The binder covered a patch of a bacterial DsbA-like thioredoxin domain-containing protein where strands meet a helix and its neighboring loops. This surface offered an aromatic side chain and a few leucines among arginines and acidic residues. All structures and outcomes here were computed rather than measured, so every effect on binding is a prediction.

Target sequence: MLRVVVYGDFNCPYSCLASSRVDVLLNAGSAQVEWRAVEHDLTIPATGQAVSGDLEVTLDREITEIRSLLRPGERFPIRRPPLRPNTRSAILAFAAAAPEHSDELRRALFAALWFDGRDTGARTVLDELGAPVTDHDPAGVAGAWRDAWLGLERVLVPMLVLPDGYVSRGLGALARLADLADLAPPSRDPA

Starting 64-residue minibinder: MLTPKDEAIIREMVLEEASGIGFNAKSFDKMAKHLYEDLKVRNPGSTISDEEFYAFLSQIWREQ

Here is the predicted structure of the unmutated complex.
């Protein structure tokens, strides 16, 4: 059985598309996927960034690009959220989740932001999603994910690590996940 | 046999793979293996050999 690792951040819309494609792949039963959450932008204040001005334009452009990357029949109806969250607390909660609940929590965290516009940096939101209260050392599991991610060179999110150690990045990771999940090929020839 | 359809798909896959921060030269052979498998998924009728694929991919890589 194919075993892959995916690095993503809950406030990244490309990571959100990767997460959706991971679910298709998991439901097919043809692979095991380890999701590792990482904080890819350390400059975001604990209270998040209001989405206005240049950030609004950037997110609209990114969402437009993501819509152009969808395969025939693929549904991914994200909307621009009103706030770009700090994801540190969400990542710690996800790292603390029991393995049998991690896929469900991953889906809930991405959906809360990208479908419902909720601030996943707020403890009240995390509590409502059933995210576990963590009393673990923050440098434990999440720290190990971050160290491994930083060790891959040219780091970004999403990244996909194959069993032979090959790493696909960004749009390449998204395309490979689509192909592994057996999504229909792009609707027009690539020329 | 390398066809124009194969060429177009291969060029798109290379652009997708390079979209982040460029190619990792240490993993060219692993990339080539995975992209050959990807080509068979995207163009099931392809008759390109692995040798023809590797030669064409190497050519595109040098153009980058």
């Amino acid at each position: 059985m194919l075993r892959v690792v995916v690095y993503g951040d809950f406030n990244c819309p490309y990571s959100c598309l990767a997460s959706s494609r991971v679910d298709v792949l998991l439901n097919a039963g043809s692979a095991q996927v380890e999701w590792r959450a990482v904080e890819h932008d350390l400059t975001i204040p604990a209270t998040g960034q209001a989405v206005s001005g240049d950030l609004e334009v950037t997110l609209d452009r990114e969402i437009t690009e993501i819509r152009s990357l969808l395969r025939p029949g693929e549904r991914f109806p994200i909307r621009r959220p009103p706030l770009r969250p700090n994801t540190r607390s969400a990542i710690l909660a996800f790292a603390a989740a029991a393995p049998e609940h991690s896929d469900e929590l991953r889906r809930a965290l991405f959906a809360a932001l990208w479908f419902d516009g909720r601030d996943t940096g707020a403890r009240t939101v995390l509590d409502e999603l059933g995210a576990p209260v963590t009393d673990h050392d923050p440098a434990g599991v999440a720290g190990a994910w971050r160290d491994a991610w930083l060790g891959l060179e040219r780091v970004l999110v999403p990244m996909l690590v194959l069993p032979d150690g090959y790493v696909s990045r960004g749009l390449g990771a998204l395309a490979r996940l689509a192909d592994l999940a057996d999504l229909a090929p792009p609707s027009r020839d690539p020329a | 046999m390398l066809t124009p359809k194969d060429e177009a798909i291969i060029r798109e896959m290379v652009l997708e793979e390079a979209s982040g921060i460029g190619f990792n030269a240490k993993s060219f052979d692993k990339m080539a293996k995975h992209l050959y498998e990807d080509l068979k998924v995207r163009n099931p009728g392809s008759t390109i050999s692995d040798e023809e694929f590797y030669a064409f991919l190497s050519q595109i890589w040098r153009e980058q």

In the starting model, the binder's first helix lay against the target's Leu171, Gly172 and Ala175, with binder Glu17 reaching target Tyr166, Ser168 and Arg176. The following loop placed binder Ile21 against target Arg154, Leu156 and Arg169, and the second helix ran past target Asp164, Tyr166, Arg176 and Asp179. Each candidate was made from, and compared with, the best design so far, called the template.

## Candidate 1: S19Q and S27Y

The S19Q/S27Y variant's predicted engagement with the target faded. Binder Ser19 had rested against target Leu171 and hydrogen-bonded to its backbone, while binder Ser27 lay against target Tyr166. Both replacements were larger and may have crowded these contacts, but the candidate could not be placed reliably, and neither mutation was tested alone.

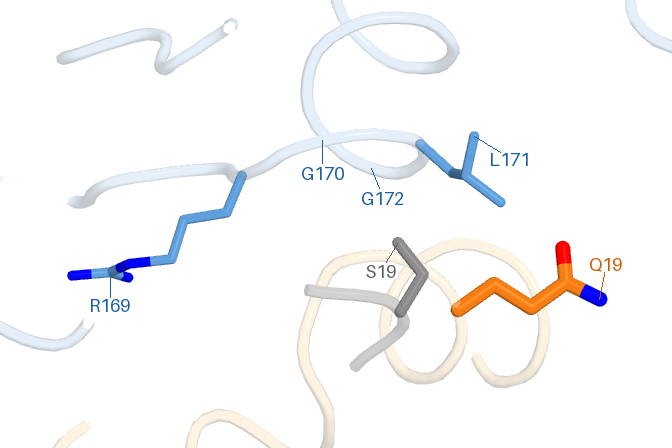
S19Q beside target Leu171 and Gly172, with the old side chain in gray, the new one in orange and target residues in blue. Only one of the repeated predictions is pictured each time, with dashes for its possible hydrogen bonds; only those that persist from model to model count as bonds in the text.

## Candidate 2: E12K and D38L

The computed result for E12K with D38L was a setback. Binder Glu12 had no persistent contact, whereas Asp38, in the second helix, formed a salt bridge with target Arg176 close to the similarly charged Asp179. Leucine could offer neither target residue a polar partner. With no dependable binding mode, however, the charge reversal at position 12 remained an equally open explanation.

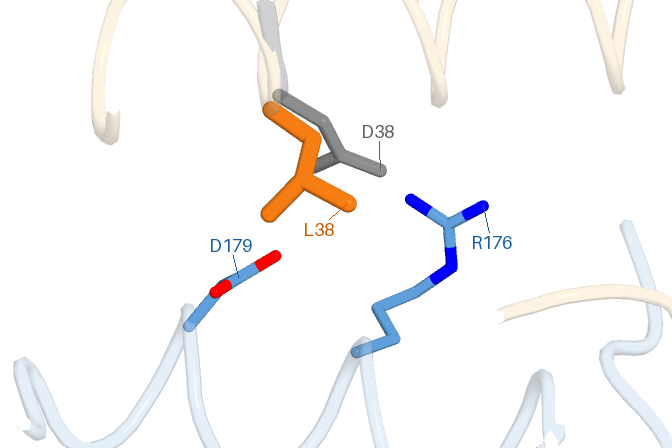
D38L near target Arg176 and Asp179, with the variant overlaid on the earlier design's pose.

## Candidate 3: E17A and G22K

Applied to the template, E17A and G22K were predicted to disfavor binding. Alanine removed the carboxylate through which binder Glu17 had hydrogen-bonded to target Tyr166 and Ser168 and paired with Arg176. Lysine added positive charge where binder Gly22 had grazed target Arg154. Either could have hurt, and the modeled placement was too uncertain to distinguish them.

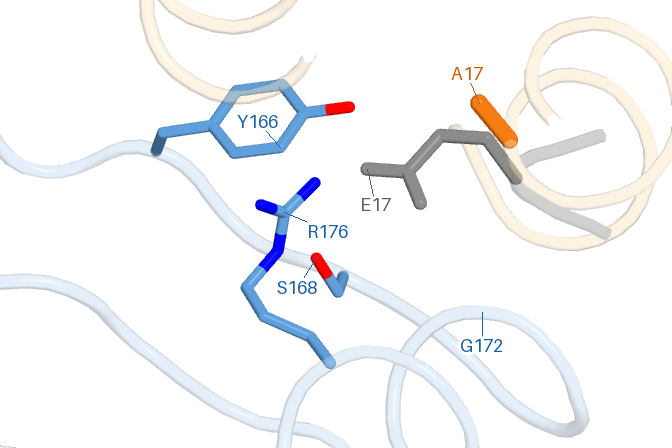
E17A near target Tyr166, Ser168 and Arg176, with the variant overlaid on the earlier design's pose.

## Candidate 4: G22D

The G22D variant's engagement with the target likely weakened. An acid seemed a reasonable neighbor for target Arg154, which binder Gly22 had only brushed, yet no trustworthy pose emerged. Glycine permits backbone shapes that other residues resist, so this loop may have been unable to accommodate aspartate as it stood.

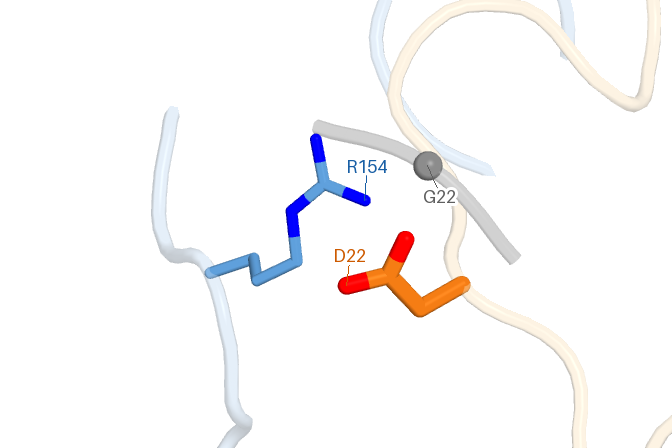
G22D in the binder loop beside target Arg154.

## Candidate 5: I21G and G22D

For I21G with G22D, the prediction was a large improvement. The binder gave up Ile21's side-chain contacts, and Gly21 instead hydrogen-bonded through its backbone to target Arg154. Binder Asp22 formed salt bridges with target Arg154 and Arg169, lay against Arg169 and hydrogen-bonded to its backbone, and used its own backbone to bond with target Tyr166. Elsewhere, binder Lys26 paired with target Glu153, and binder Val41 and Arg42 settled against target Asp179, although binder Ser19 lost its hydrogen bond.

Since G22D alone had fared worse, the neighboring glycine probably supplied the room or flexibility that aspartate needed. I21G was not tested by itself. Both mutations entered the template.

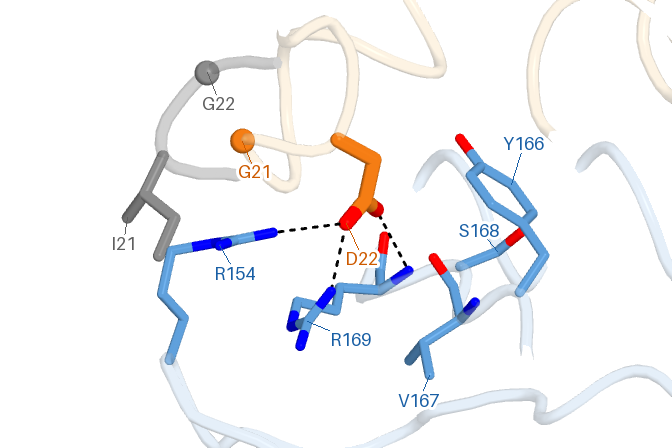
I21G and G22D near target Arg154, Tyr166 and Arg169, with the old binder overlaid on the new pose.

## Candidate 6: E17D and L35I

Introducing E17D and L35I strongly disfavored binding in the model. Binder Asp17 kept glutamate's contacts with target Tyr166 and Arg176, and Ile35, like the leucine before it, only skimmed that arginine. The losses lay elsewhere: binder Ser19 left target Leu171, and binder Asp22 lost its hydrogen bonds to target Tyr166 and the Arg169 backbone. A shorter acid or a differently branched side chain may have shifted the binder, even though both mutations looked conservative.

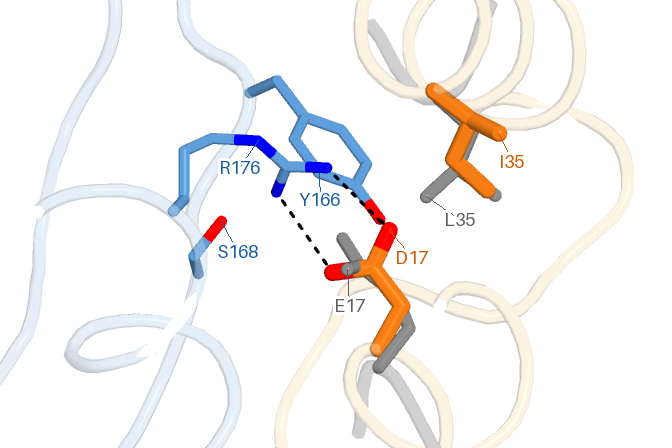
E17D and L35I near target Tyr166, Ser168 and Arg176.

## Candidate 7: S19D

The S19D variant's predicted engagement fell sharply. Binder Ser19 had sat against target Leu171, but aspartate made only glancing contact with it and with Arg154. Binder Asp22 also lost its close fit and backbone hydrogen bond at target Arg169, and the salt bridge from binder Lys26 to target Glu153 disappeared. A charge beside the nonpolar leucine probably unsettled the adjoining binder loop.

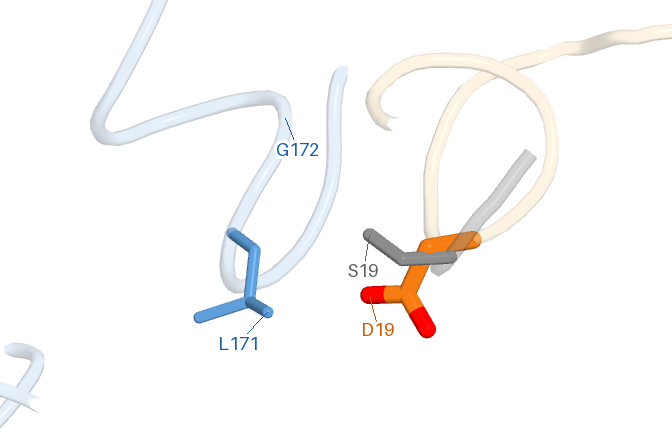
S19D beside target Leu171 and Gly172.

## Candidate 8: E16T and K30F

In summary, E16T with K30F was a large predicted setback. Binder Glu16 had rested on target Ala175, while binder Lys30 lay along target Asp164 and Tyr166 and hydrogen-bonded to the Asp164 backbone. Phenylalanine could not donate that bond, and threonine is less suited to a helix than glutamate. No reliable complex was obtained, leaving each mutation's share unknown.

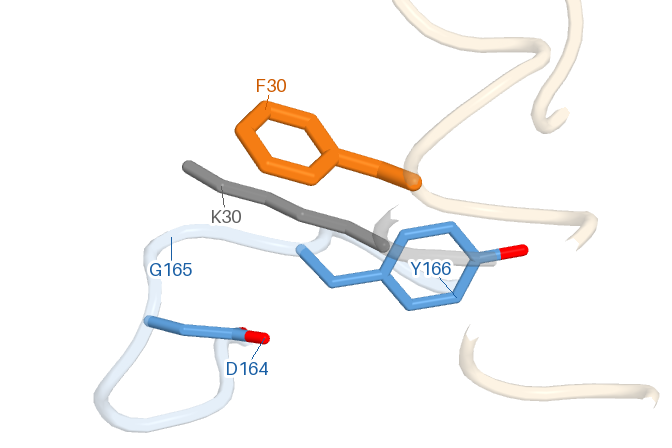
K30F beside target Asp164, Gly165 and Tyr166.

## Candidate 9: E17R and N24L

On the template, E17R and N24L were computed to work heavily against binding. Binder Arg17 found a salt bridge with target Asp179, but gave up glutamate's contacts with Tyr166 and put positive charge beside Arg176. Binder Leu24 remained marginal, as asparagine had been. Binder Asp22 lost its salt bridge to target Arg154, and binder Ser19 slipped off target Leu171. The new ion pair apparently did not compensate, though the charge reversal was not isolated.

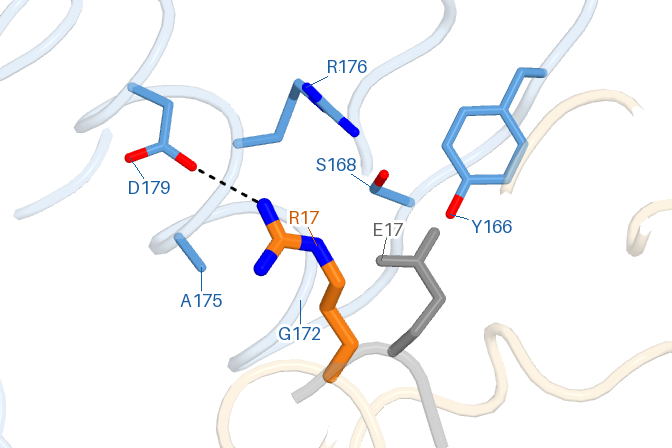
E17R among target Tyr166, Arg176 and Asp179.

## Candidate 10: H34R and D38R

The H34R/D38R variant's engagement likely dropped steeply. Binder His34 had fitted against target Leu162, Asp164 and Tyr166, with a hydrogen bond to Asp164, and binder Asp38 had paired with target Arg176. Two long, positive side chains near that arginine could have caused crowding and repulsion despite the nearby acids. The uncertain pose left this unconfirmed.

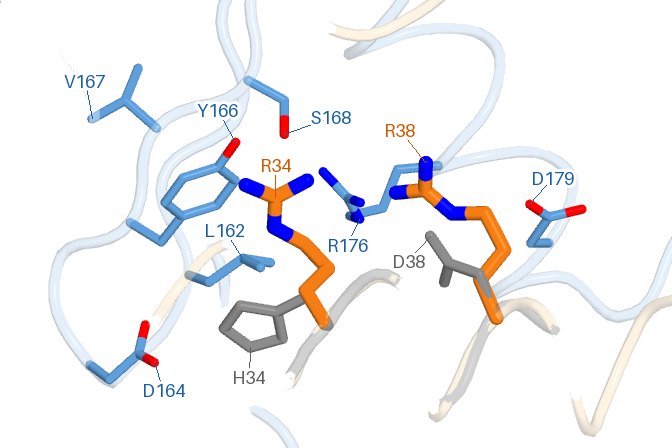
H34R and D38R near target Asp164, Tyr166, Arg176 and Asp179, with the variant overlaid on the earlier design's pose.

## Candidate 11: S27N and W61Y

The modeled outcome of S27N with W61Y was an improvement. Binder Asn27 lay against target Tyr166 just as serine had, and position 61, in the binder's third helix, made no lasting target contact with either ring. The contacts did not explain the gain or show which mutation supplied it. Both were carried forward.

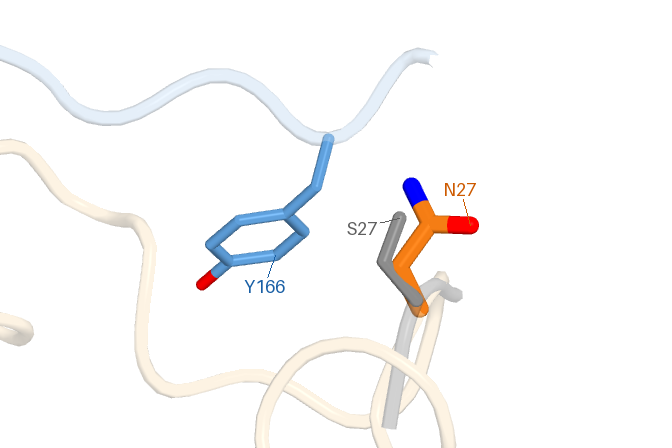
S27N beside target Tyr166.

## Candidate 12: E16N and K33H

Applied to the new template, E16N and K33H greatly disfavored predicted binding. Binder Asn16 preserved the backbone hydrogen bond to target Gly172 and the contact with Ala175. Binder His33 lost lysine's faint touch on target Asp164, and binder Glu17 stopped resting against target Tyr166. These small differences hardly accounted for the decline; poorer helix formation or lost charge attraction may have contributed.

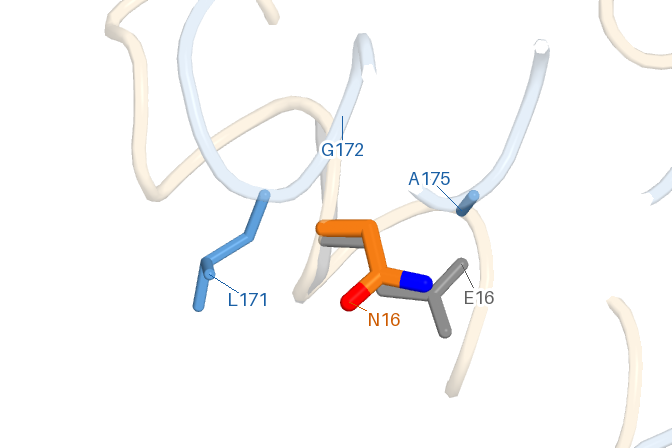
E16N beside target Leu171, Gly172 and Ala175.

## Candidate 13: E17R and L35R

The E17R/L35R variant's expected engagement diminished greatly. Binder Glu17 had formed a salt bridge with target Arg176, and binder Leu35 sat at the fringe of the same residue. Surrounding it with two more arginines plausibly turned attraction into repulsion, although no convincing pose was available to inspect. As in candidate 9, E17R came with a second mutation and could not be blamed alone.

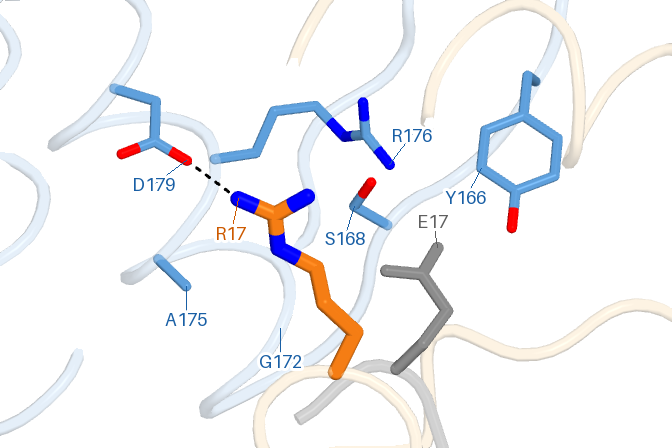
E17R near target Tyr166, Arg176 and Asp179.

## Candidate 14: M13F

M13F amounted to a predicted setback. Neither methionine nor phenylalanine at this first-helix position held a contact with the target. Binder Lys5 and Ala8 gained contacts at the target's C-terminal tail, but binder Glu16 lost its hydrogen bond to target Gly172, binder Glu17 its close contact with target Tyr166, and binder Asp22 its bond to the target's Arg169 backbone. The rigid ring may have repositioned the helix, trading central contacts for peripheral ones.

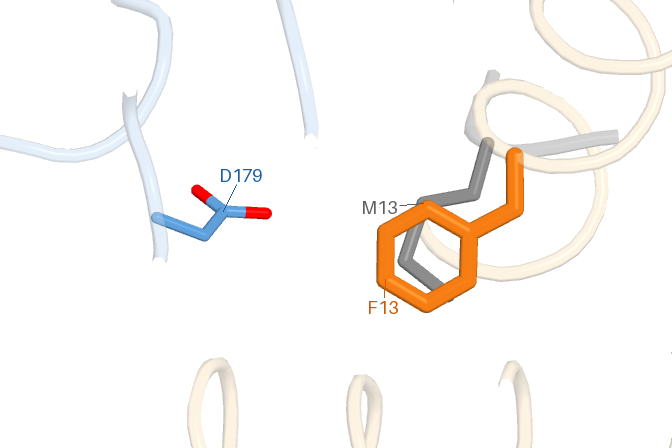
M13F shown with target Asp179.

## Candidate 15: E16K and E17Y

Together, E16K and E17Y were predicted to disfavor binding severely. Binder Glu16 had met target Gly172 and Ala175, and binder Glu17 had linked target Tyr166 and Arg176. The candidate had no well-defined placement. Exchanging two acids for a positive charge and a bulky ring probably suited the neighborhood of Arg176 poorly.

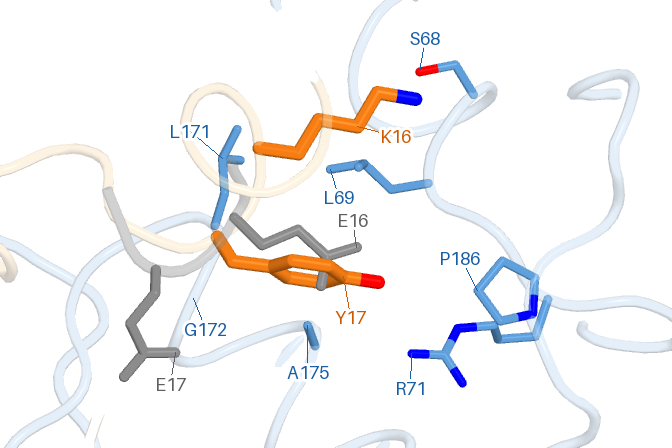
E16K and E17Y shown with target Arg71, Leu171, Gly172 and Ala175.

## Candidate 16: D38S

The D38S variant's engagement with the target likely intensified greatly. Binder Asp38 had attracted target Arg176 at the price of sitting near Asp179. Serine hydrogen-bonded to both and fitted against Asp179. Binder Glu16 gained a salt bridge to target Arg176, while binder Glu17 regained its hydrogen bond to target Ser168 and leaned on Arg176 instead of Tyr166.

A small, neutral hydroxyl can donate and accept hydrogen bonds, so it probably relieved the repulsion while satisfying both neighbors. Leucine and arginine, each tried here alongside another mutation, lacked that versatility. D38S joined the template.

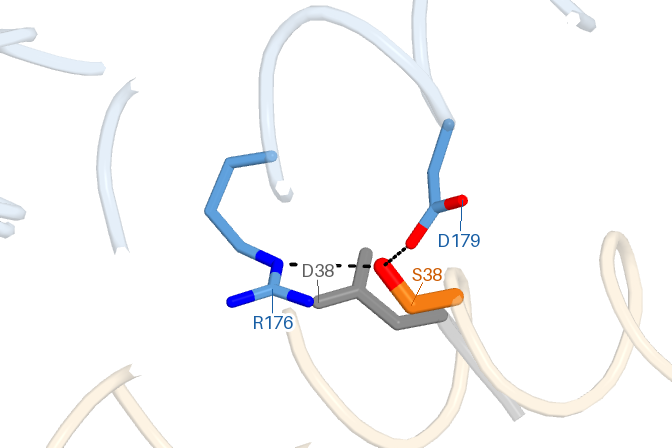
D38S beside target Arg176 and Asp179.

## Candidate 17: G20V and R42H

For G20V with R42H, the computed verdict was a setback. Binder Val20 kept the backbone hydrogen bond to target Arg154 and added contact with Arg169. Binder His42 escaped arginine's like-charge proximity to target Arg71 and Arg176 and stayed against Pro185 and Pro186, but exchanged the Asp179 salt bridge for hydrogen bonds to Asp179 and Arg188.

Binder Ile9 and Glu12 also reached target Arg188, while binder Glu16 lost its hold on target Gly172 and Ala175, and binder Glu17 no longer leaned on target Arg176. As with M13F, gains at the tail seemed not to repay central losses.

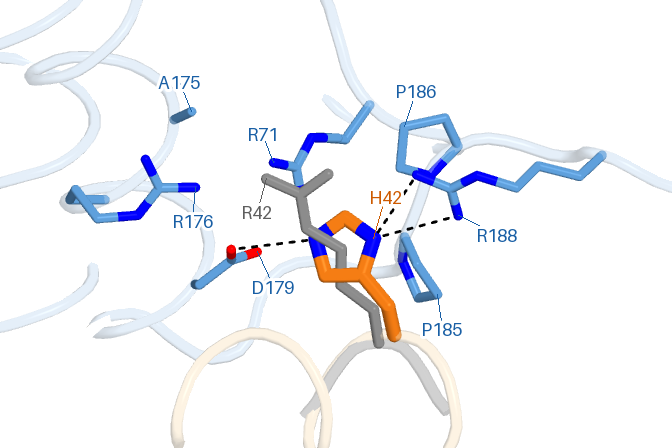
R42H among target Arg71, Asp179, Pro185, Pro186 and Arg188.

## What the target favored

Candidate 16 was the best design overall, carrying I21G, G22D, S27N, D38S and W61Y. Its predicted binding was far better than the starting design's, and its interface was modeled with confidence.

Final sequence: MLTPKDEAIIREMVLEEASGGDFNAKNFDKMAKHLYESLKVRNPGSTISDEEFYAFLSQIYREQ

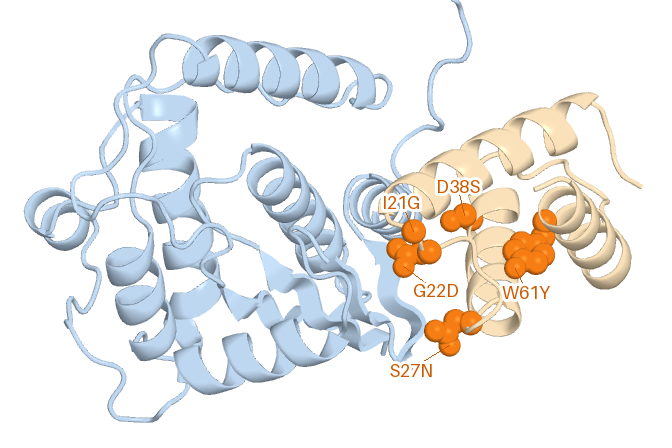
The whole final complex, with the target in pale blue, the binder in pale orange and side chains that differ from the start as orange spheres.

The predictions favored acids directed at the target's arginines. In the binder loop, Asp22 served target Arg154 and Arg169, but helped only with glycine at position 21. In the first helix, binder Glu16 and Glu17 shared target Arg176, with Glu17 also hydrogen-bonding to target Tyr166 and Ser168. Where target Arg176 and Asp179 lay together, a small, neutral hydroxyl at binder position 38 was preferred to an acid.

Around these anchors, the best model kept a small, uncharged Ser19 against target Leu171 and gathered binder Asn27, Lys30, Met31 and His34 around target Tyr166, with Lys30 and His34 hydrogen-bonding to target Asp164. Binder Lys26 and Arg42 supplied positive partners for target Glu153 and Asp179. These positions were mostly untested individually, so the evidence for them was weaker.

The predictions argued against an acid at binder position 19, phenylalanine at 13 and, less directly, added positive charge near target Arg176 or any of the replacements tried for binder Glu16 and Glu17. They favored preserving the first helix's seat on target Leu171, Gly172 and Ala175, and the loop's grip on target Arg169, over adding contacts at the target's tail.